The starting design is an 84-residue minibinder set against DarP, a dual-action ribosomal maturation protein from a BD1-7 clade bacterium.

Target sequence: MTDNENIDDDGLELKSKTQIKREVEALQHLGKLLLEVPDAVYKSFPIPAELDSALQETRRIKSNQALKRQYQYIGKVMRRIDAEPIQQAYDDYKNGRKKLAREFQRLEEVRDQLVTGDQDALNQVIAEFPAVDIQQLRQLIRAAQQEKKLNKPPKNYRKLFQVLKSLKEEST

Starting binder: MFFDDLFNLSDEEIIKVLAKEIAKKVKKAKSAKEAQEIMLKVIYDYFMSGYYGYSGKDEKLERAEKMIEKLEEIYPDPRDLKKQ

Modelled complex:
């Protein structure tokens, strides 16, 4: 469908039918995403009563056809309210969760680099955490390397991760 | 916890181990949001710190995310976790 009837020469907000459709779809998508948020986190979001009622009713719907109509209704409700604070709350939650996952992945990556003997990784840890006990760190690295070589339980391998995690937590 | 012990555990047994540690740590939580963050940290720690051994990173993260989904469904507020 070509977009040709949303012209307003007097306004600064010139929107095509395509732009309006994208905005509606984004609001419906946000509504679906809100249903996936853990209840305890959801209750901290600035959800107006009308939207909250619509979202909770959605949880009771079993029919796919009724769900489709319900999401269209949620989209309509979303257009009547200021959705920006809700979108911001959702983005903060998702960014926080992604940041946490990446933080643990980064700790794992650094630990594994240290175990391979990567001196640049060791220098970066020392530079980032000047209070680190370098002798203890080197001892843990050497012990973890020995565990891997001898196929022993990864006791010091895990301890090295915990030391890095503690350093990170203390610096924040 | 030893690598072979965690690797040999069923999902149900892993949930019991995690729930016990989560329940202990969420006692300090001031809100349900903080309790949920503590739960995530405990789960990521157990799958990524080395209890799962030297397996590839993508598998560890995938297992952790699936475990988070299971625990969020059972306990939407981790402060409701009781001793298992």
């Amino acid at each position: 469908m070509t977009d040709n009837e949303n012209i307003d020469d007097d306004g600064l907000e010139l929107k095509s039918k395509t732009q309006i459709k994208r905005e509606v779809e984004a609001l419906q998508h946000l509504g679906k995403l809100l249903l996936e948020v853990p209840d305890a986190v959801y209750k901290s979001f600035p959800i107006p009563a009308e939207l909250d009622s619509a979202l909770q009713e959605t949880r009771r719907i079993k029919s796919n056809q009724a769900l489709k109509r319900q999401y269209q209704y949620i989209g309509k409700v979303m257009r009547r309210i200021d959705a920006e604070p809700i979108q911001q709350a959702y983005d903060d939650y998702k960014n926080g969760r992604k940041k946490l996952a990446r933080e643990f992945q980064r700790l794992e990556e650094v630990r594994d680099q240290l175990v391979t003997g990567d001196q640049d990784a060791l220098n970066q840890v020392i530079a980032e955490f000047p209070a680190v006990d370098i002798q203890q760190l080197r001892q843990l690295i050497r012990a973890a390397q020995q565990e891997k070589k001898l196929n022993k339980p990864p006791k010091n391998y895990r301890k090295l991760f915990q030391v890095l995690k503690s350093l990170k937590e203390e610096s924040t | 916890m030893f690598f072979d012990d965690l690797f040999n555990l069923s999902d149900e047994e892993i949930i019991k181990v995690l729930a016990k540690e989560i329940a202990k740590k969420v006692k300090k939580a001031k809100s349900a949001k903080e309790a949920q963050e503590i739960m995530l940290k405990v789960i990521y720690d157990y799958f990524m710190s080395g209890y799962y051994g030297y397996s590839g990173k993508d598998e560890k993260l995938e297992r952790a995310e699936k475990m988070i989904e299971k625990l969020e469904e059972i306990y939407p507020d981790p402060r409701d976790l009781k001793k298992q």

The binder's second helix runs from target A40 and V41, across L100 and F104, to R111 and F161. The following loop reaches target K148, Y157 and R158, and the third helix makes salt bridges with target R97 and E108. Every structure and binding outcome here is a prediction, with no measured affinity behind it. Each round makes swaps in the binder's parent sequence, meaning the best design so far.

## Round 1: K41P+E65D

Binder K41 lies against target L100 and F104, and binder E65 forms a salt bridge with target R97. With both swapped, the modelled interface deteriorates severely, and the parent sequence stays. The variant cannot be placed reliably. Proline probably disrupts the second helix, though the shorter aspartate may also struggle to reach the arginine.

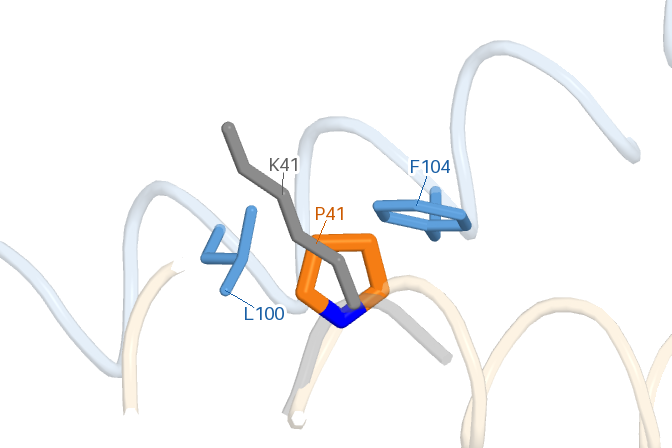
K41P is overlaid on the parent's pose near target L100 and F104, with the old side chain gray, the new one orange and target residues blue. Here and below, any dashes link polar atoms that lie close in one sampled model; only those that persist from model to model count as bonds in the text.

## Round 2: Y54S+K60R

Binder Y54 rests on target K148 and Y157, while binder K60 pairs with target E108 close to the positive R111. Computed binding is about the same, so neither swap is kept. S54 has no lasting contact, but binder Y52 steps in at target Y157. R60 adds a salt bridge to target D112 yet still sits near R111, so gains and losses may cancel.

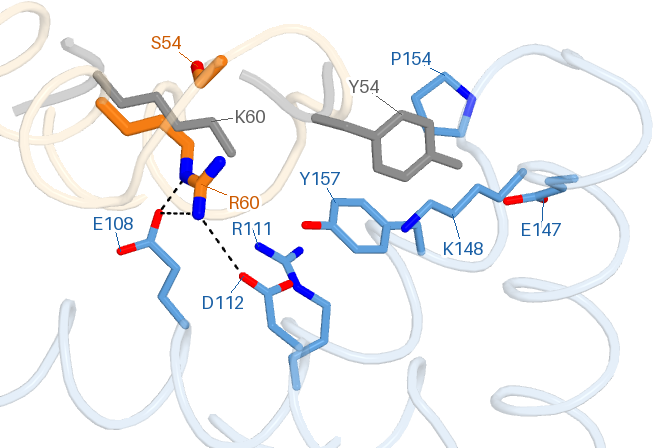
Y54S and K60R are shown with target E108, R111, D112, K148 and Y157.

## Round 3: Q36A+E72N

Binder Q36 touches target V41, and binder E72 both leans on target P38 and pairs with R97. The variant is a much poorer predicted binder and is dropped. Both new residues only graze the target, the pose shifts, and binder D77 leaves target A40. Losing side-chain reach and a salt bridge together probably loosens this end.

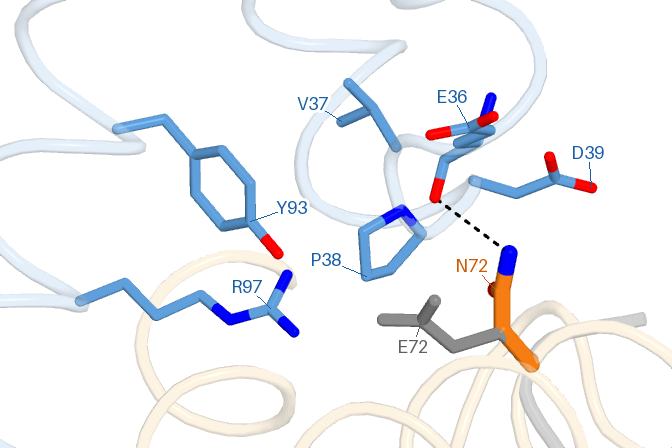
E72N is shown near target E36, P38 and R97.

## Round 4: Q36H+M48A

Binder Q36 starts with just target V41. Binder M48 lies on target F104 and Q105, with a backbone hydrogen bond to R111. The modelled interface improves, and this becomes the parent sequence.

H36 spreads over target P38, A40 and V41, a nonpolar patch that plausibly suits a flat ring. A48 keeps the backbone bond and meets target F104 and F161, and binder D45 now touches F104 too, although binder Y51 and Y54 lose contacts. A smaller side chain may let the helix settle closer, but either swap could account for the gain.

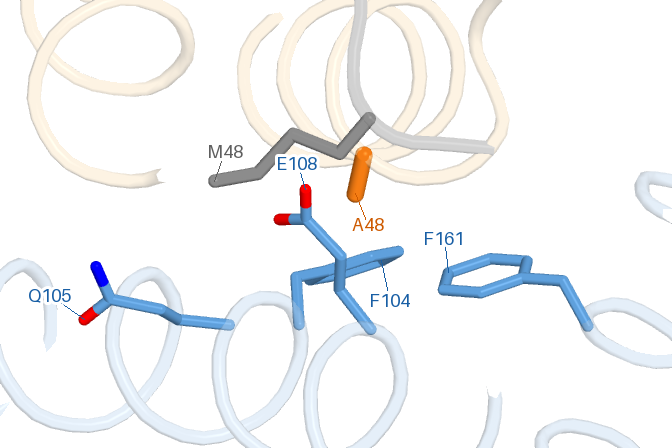
M48A is shown among target F104, Q105, E108 and F161.

## Round 5: A32F+P76I

Binder A32 sits against target A40, and binder P76 against target D39. Computed binding goes down sharply, leaving the parent sequence in place. F32 reaches target A40 and V41, but the pose shifts, binder H36 loses target P38 and A40, and I76 scarcely makes contact. The large ring may displace its neighbour, or the loop may need its proline.

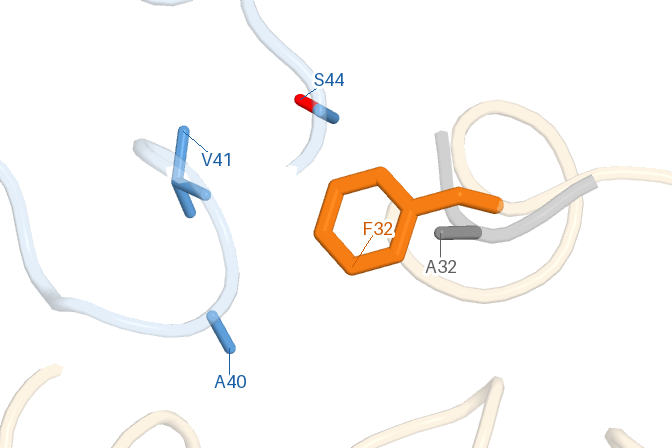
A32F is shown near target A40, V41 and S44, with the old binder overlaid on the new pose.

## Round 6: D4W+D45M

Binder D4 has no persistent contact. Binder D45 touches target F104, hydrogen-bonds to Q162 and forms a salt bridge with K165. The modelled interface is essentially no better or worse, and the pair is not retained. W4 lies on target P153 and P154, while M45 keeps only F104. Either the polar bonds contribute little or new packing compensates for them.

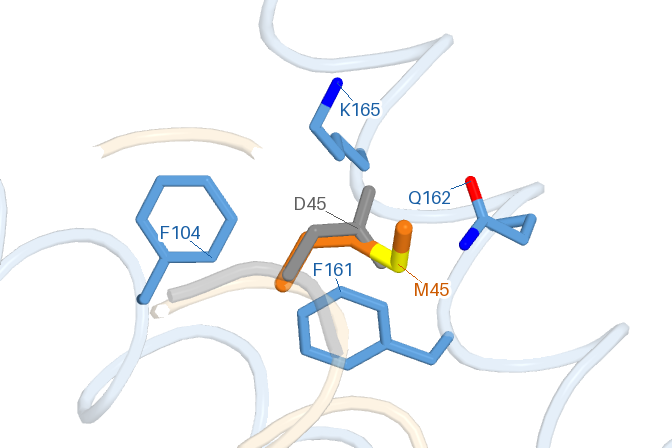
D45M is shown with target F104, F161, Q162 and K165.

## Round 7: K41E+D45E

Binder K41 contacts target L100 and F104, next to binder D45 with its bonds to target Q162 and K165. Computed binding holds level, so the parent sequence stands. E45 preserves the K165 salt bridge, and E41 still touches F104 despite approaching the negative target E169. Binder Y44 gains a hydrogen bond to target R97. A positive charge at binder position 41 appears dispensable here.

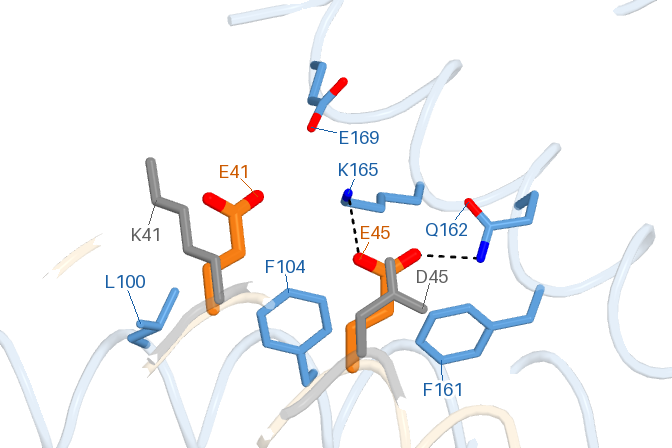
K41E and D45E are shown with target L100, F104, K165 and E169.

## Round 8: F3E+D45Y

Binder F3 has no stable contact in this parent, whereas binder D45 engages target F104, Q162 and K165. The result is a far poorer predicted binder, with no dependable pose, and is discarded. Since methionine was tolerated at 45, lost charge alone is an unlikely cause. A rigid tyrosine ring may not fit, or F3 may support the binder's own structure.

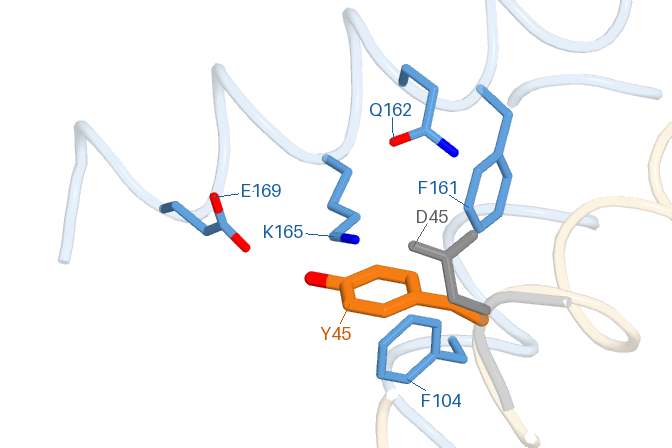
D45Y is overlaid on the parent's pose near target F104, Q162 and K165.

## Round 9: K57P+K60N

Binder K57 lies against target E109, and binder K60 pairs with target E108 while sitting near R111. Computed binding goes up, and both swaps join the parent sequence.

P57 rests on target E108 and makes a backbone hydrogen bond to Q105. Neutral N60 hydrogen-bonds to E108, presumably avoiding the repulsion from R111 that lysine and arginine both face. Proline often suits the start of a helix and may steady this one. Binder A48, Y51 and Y54 also gain contacts, but the two swaps' contributions cannot be separated.

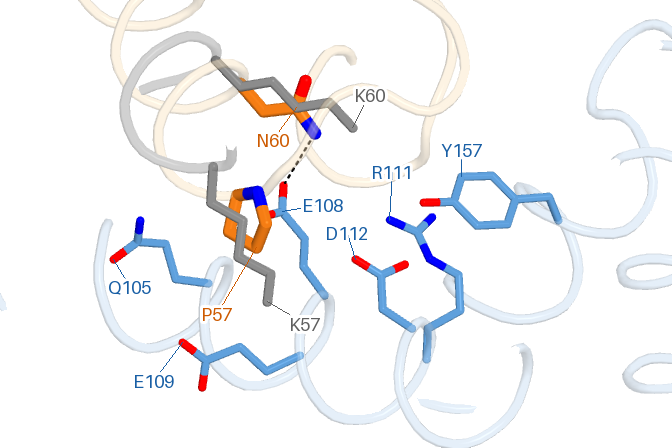
K57P and K60N are shown with target Q105, E108, E109 and R111.

## Round 10: P57N+E65Q

Binder P57 engages target Q105 and E108, and binder E65 pairs with target R97. Here the modelled interface deteriorates, so the parent sequence is unchanged. N57 only brushes E108, Q65 has no salt bridge, and binder L40 also loses R97. The lost charge pair and a more flexible helix start are both plausible causes.

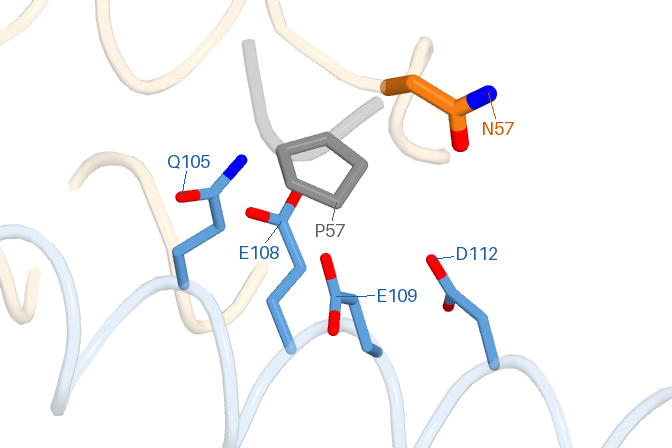
P57N is shown near target Q105, E108 and E109.

## Round 11: F7L+A48Q

Binder F7 covers target P154, and binder A48 nestles against target F104, E108 and F161. This variant is a poorer predicted binder and is set aside. L7 has no lasting contact, while Q48 gains a hydrogen bond to E108 but loses F161. The new bond apparently cannot make up for reduced packing at the two sites.

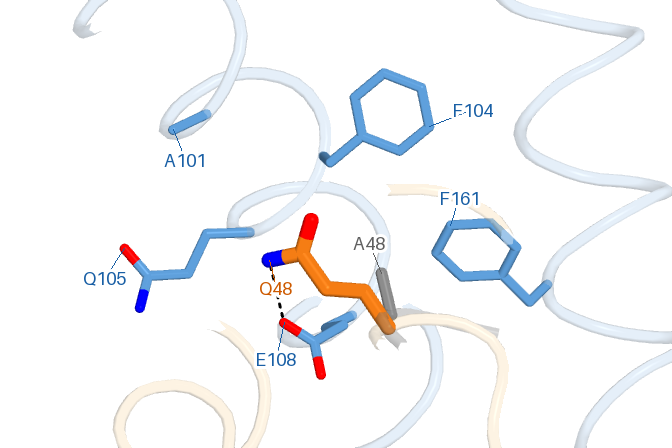
A48Q is shown with target F104, E108 and F161.

## Round 12: A32P+Y51N

Binder A32 touches target A40, and binder Y51 lies along target R158. The modelled interface deteriorates greatly, and neither swap goes forward. P32 loses contact, N51 hardly reaches R158, and binder H36 comes off target P38, A40 and V41. Proline may disturb this end of the helix, while asparagine lacks the broad ring that can support an arginine.

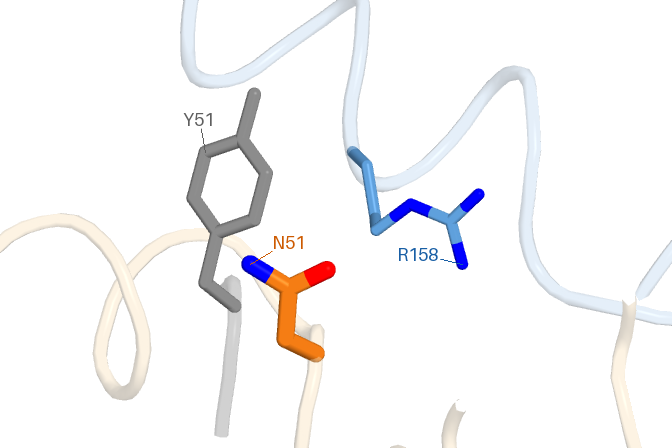
Y51N is shown beside target R158.

## Round 13: K41M+L61A

Binder K41 rests on target L100, while binder L61 only skims target A101 and Q105. Computed binding goes down steeply, so the parent sequence remains. No reliable pose emerges, and the old contacts do not explain why. Methionine suits helices and glutamate was tolerated at 41, so one possibility is that L61 helps hold the binder's helices together.

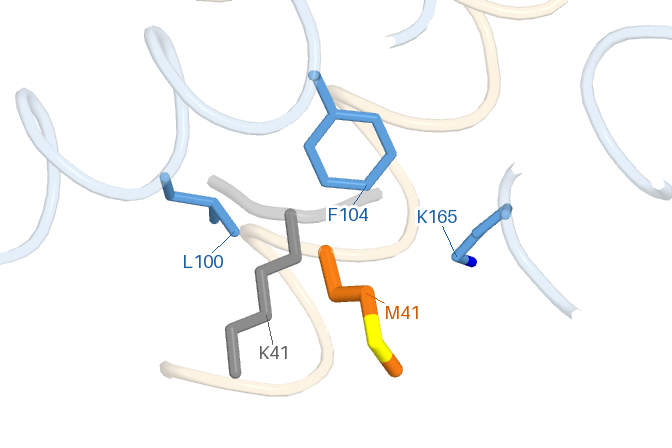
K41M is overlaid on the parent's pose near target L100, F104 and K165.

## Round 14: A32S+K33R

Binder A32 meets target A40, and binder K33 lightly touches target A40 and S44. Conservative as they look, these swaps give a much poorer predicted binder and are not kept. Neither new residue holds a contact, and binder H36 again loses its whole patch. All three replacements of A32 coincide with H36 losing contacts, suggesting that alanine helps seat this end, though each came with a second swap.

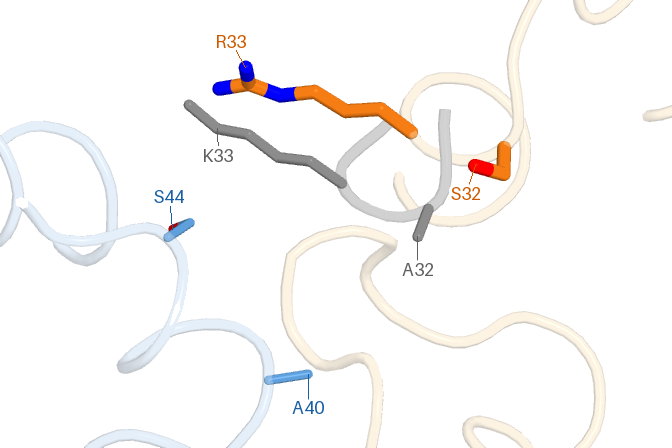
A32S and K33R are shown near target A40 and S44.

## Round 15: M1L+A48V

Binder M1 has no regular target contact, and binder A48 sits among target F104, E108 and F161. Computed binding goes down, and the parent sequence stays. L1 is likewise out of contact, making position 48 the likelier cause. V48 retains alanine's partners, but binder D45 loses F104. Branched valine may hold the helix slightly away, consistent with methionine and glutamine also appearing in weaker predicted binders.

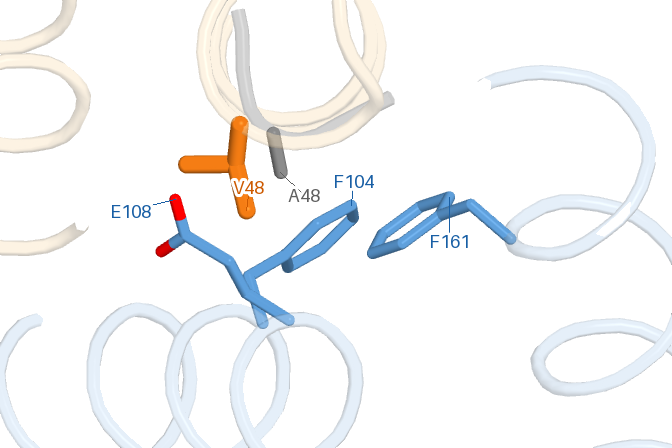
A48V is shown with target F104, E108 and F161.

## Round 16: L40M+Y54F

Binder L40 contacts target R97 and L100. Binder Y54 lies on target K148, P154 and Y157 and hydrogen-bonds to the backbone of K148 and K152. Computed binding barely moves, so the swaps are not adopted. M40 keeps both partners, and F54 keeps the packing and adds target E147 while giving up the hydrogen bonds. The hydroxyl seems optional, as the earlier serine result suggested for the ring.

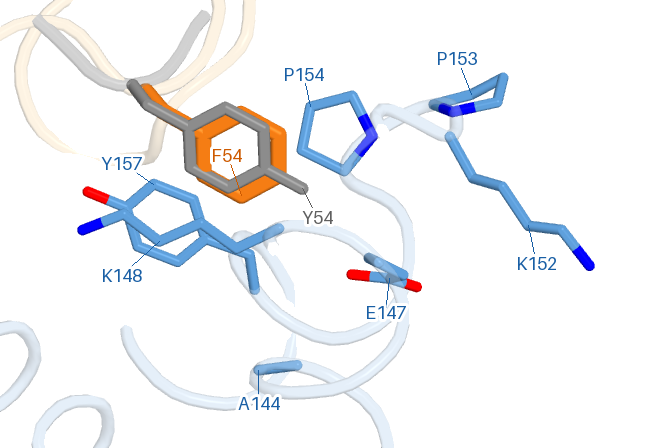
Y54F is shown with target E147, K148, K152, P154 and Y157.

## Round 17: D5N+G50I

Binder D5 grazes target R158, and binder G50 lies just within reach of target R111, P154, Y157 and R158. The modelled interface deteriorates drastically, and the parent sequence is retained. The variant has no trustworthy pose. Glycine may permit a turn or a close approach that isoleucine cannot, although D5N may also contribute.

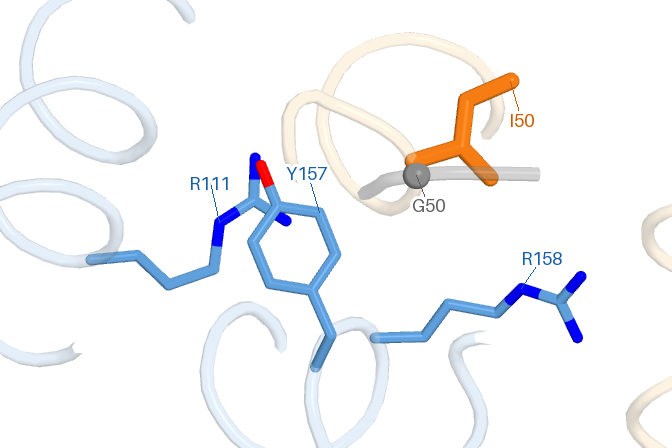
G50I is overlaid on the parent's pose near target R111, Y157 and R158.

## What the predictions favor

The best design carries Q36H+M48A+K57P+K60N. It is a far better predicted binder than the start, with a confidently modelled interface.

Final binder: MFFDDLFNLSDEEIIKVLAKEIAKKVKKAKSAKEAHEIMLKVIYDYFASGYYGYSGPDENLERAEKMIEKLEEIYPDPRDLKKQ

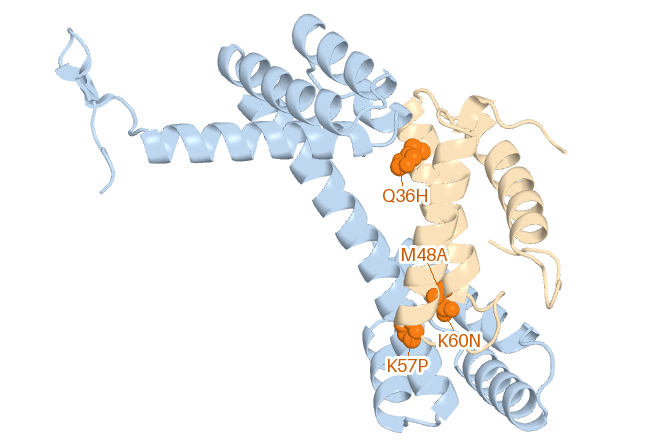
The final complex shows the target in pale blue, the binder in pale orange and the side chains that differ from the start as orange spheres.

Because the swaps came in pairs, preferences at single positions remain inferences. The predictions favor a helix with nonpolar side chains over the target's L100 and F104, supplied by binder L40 (or methionine) and Y44, which was never varied. Binder position 48 seems to need a small residue beside target F104 and F161, with the backbone at 48 and 49 bonding to R111. At target P38, A40 and V41, the favored arrangement is alanine at binder position 32 and a histidine ring at 36.

Along the third helix, the models prefer binder P57 and neutral N60 facing target Q105 and E108, and glutamates at binder 65 and 72 pairing with target R97. Binder F7 and Y51 are worth keeping as rings against target P154 and R158. Binder positions 45 and 54 are more forgiving, although tyrosine at 45 is suspect.

The predictions argue against proline in the second helix, bulk at binder positions 32, 48 or 50, and probably positive charge beside target R111. They also caution against treating binder residues such as G50 and L61 as free to change just because they hardly touch the target.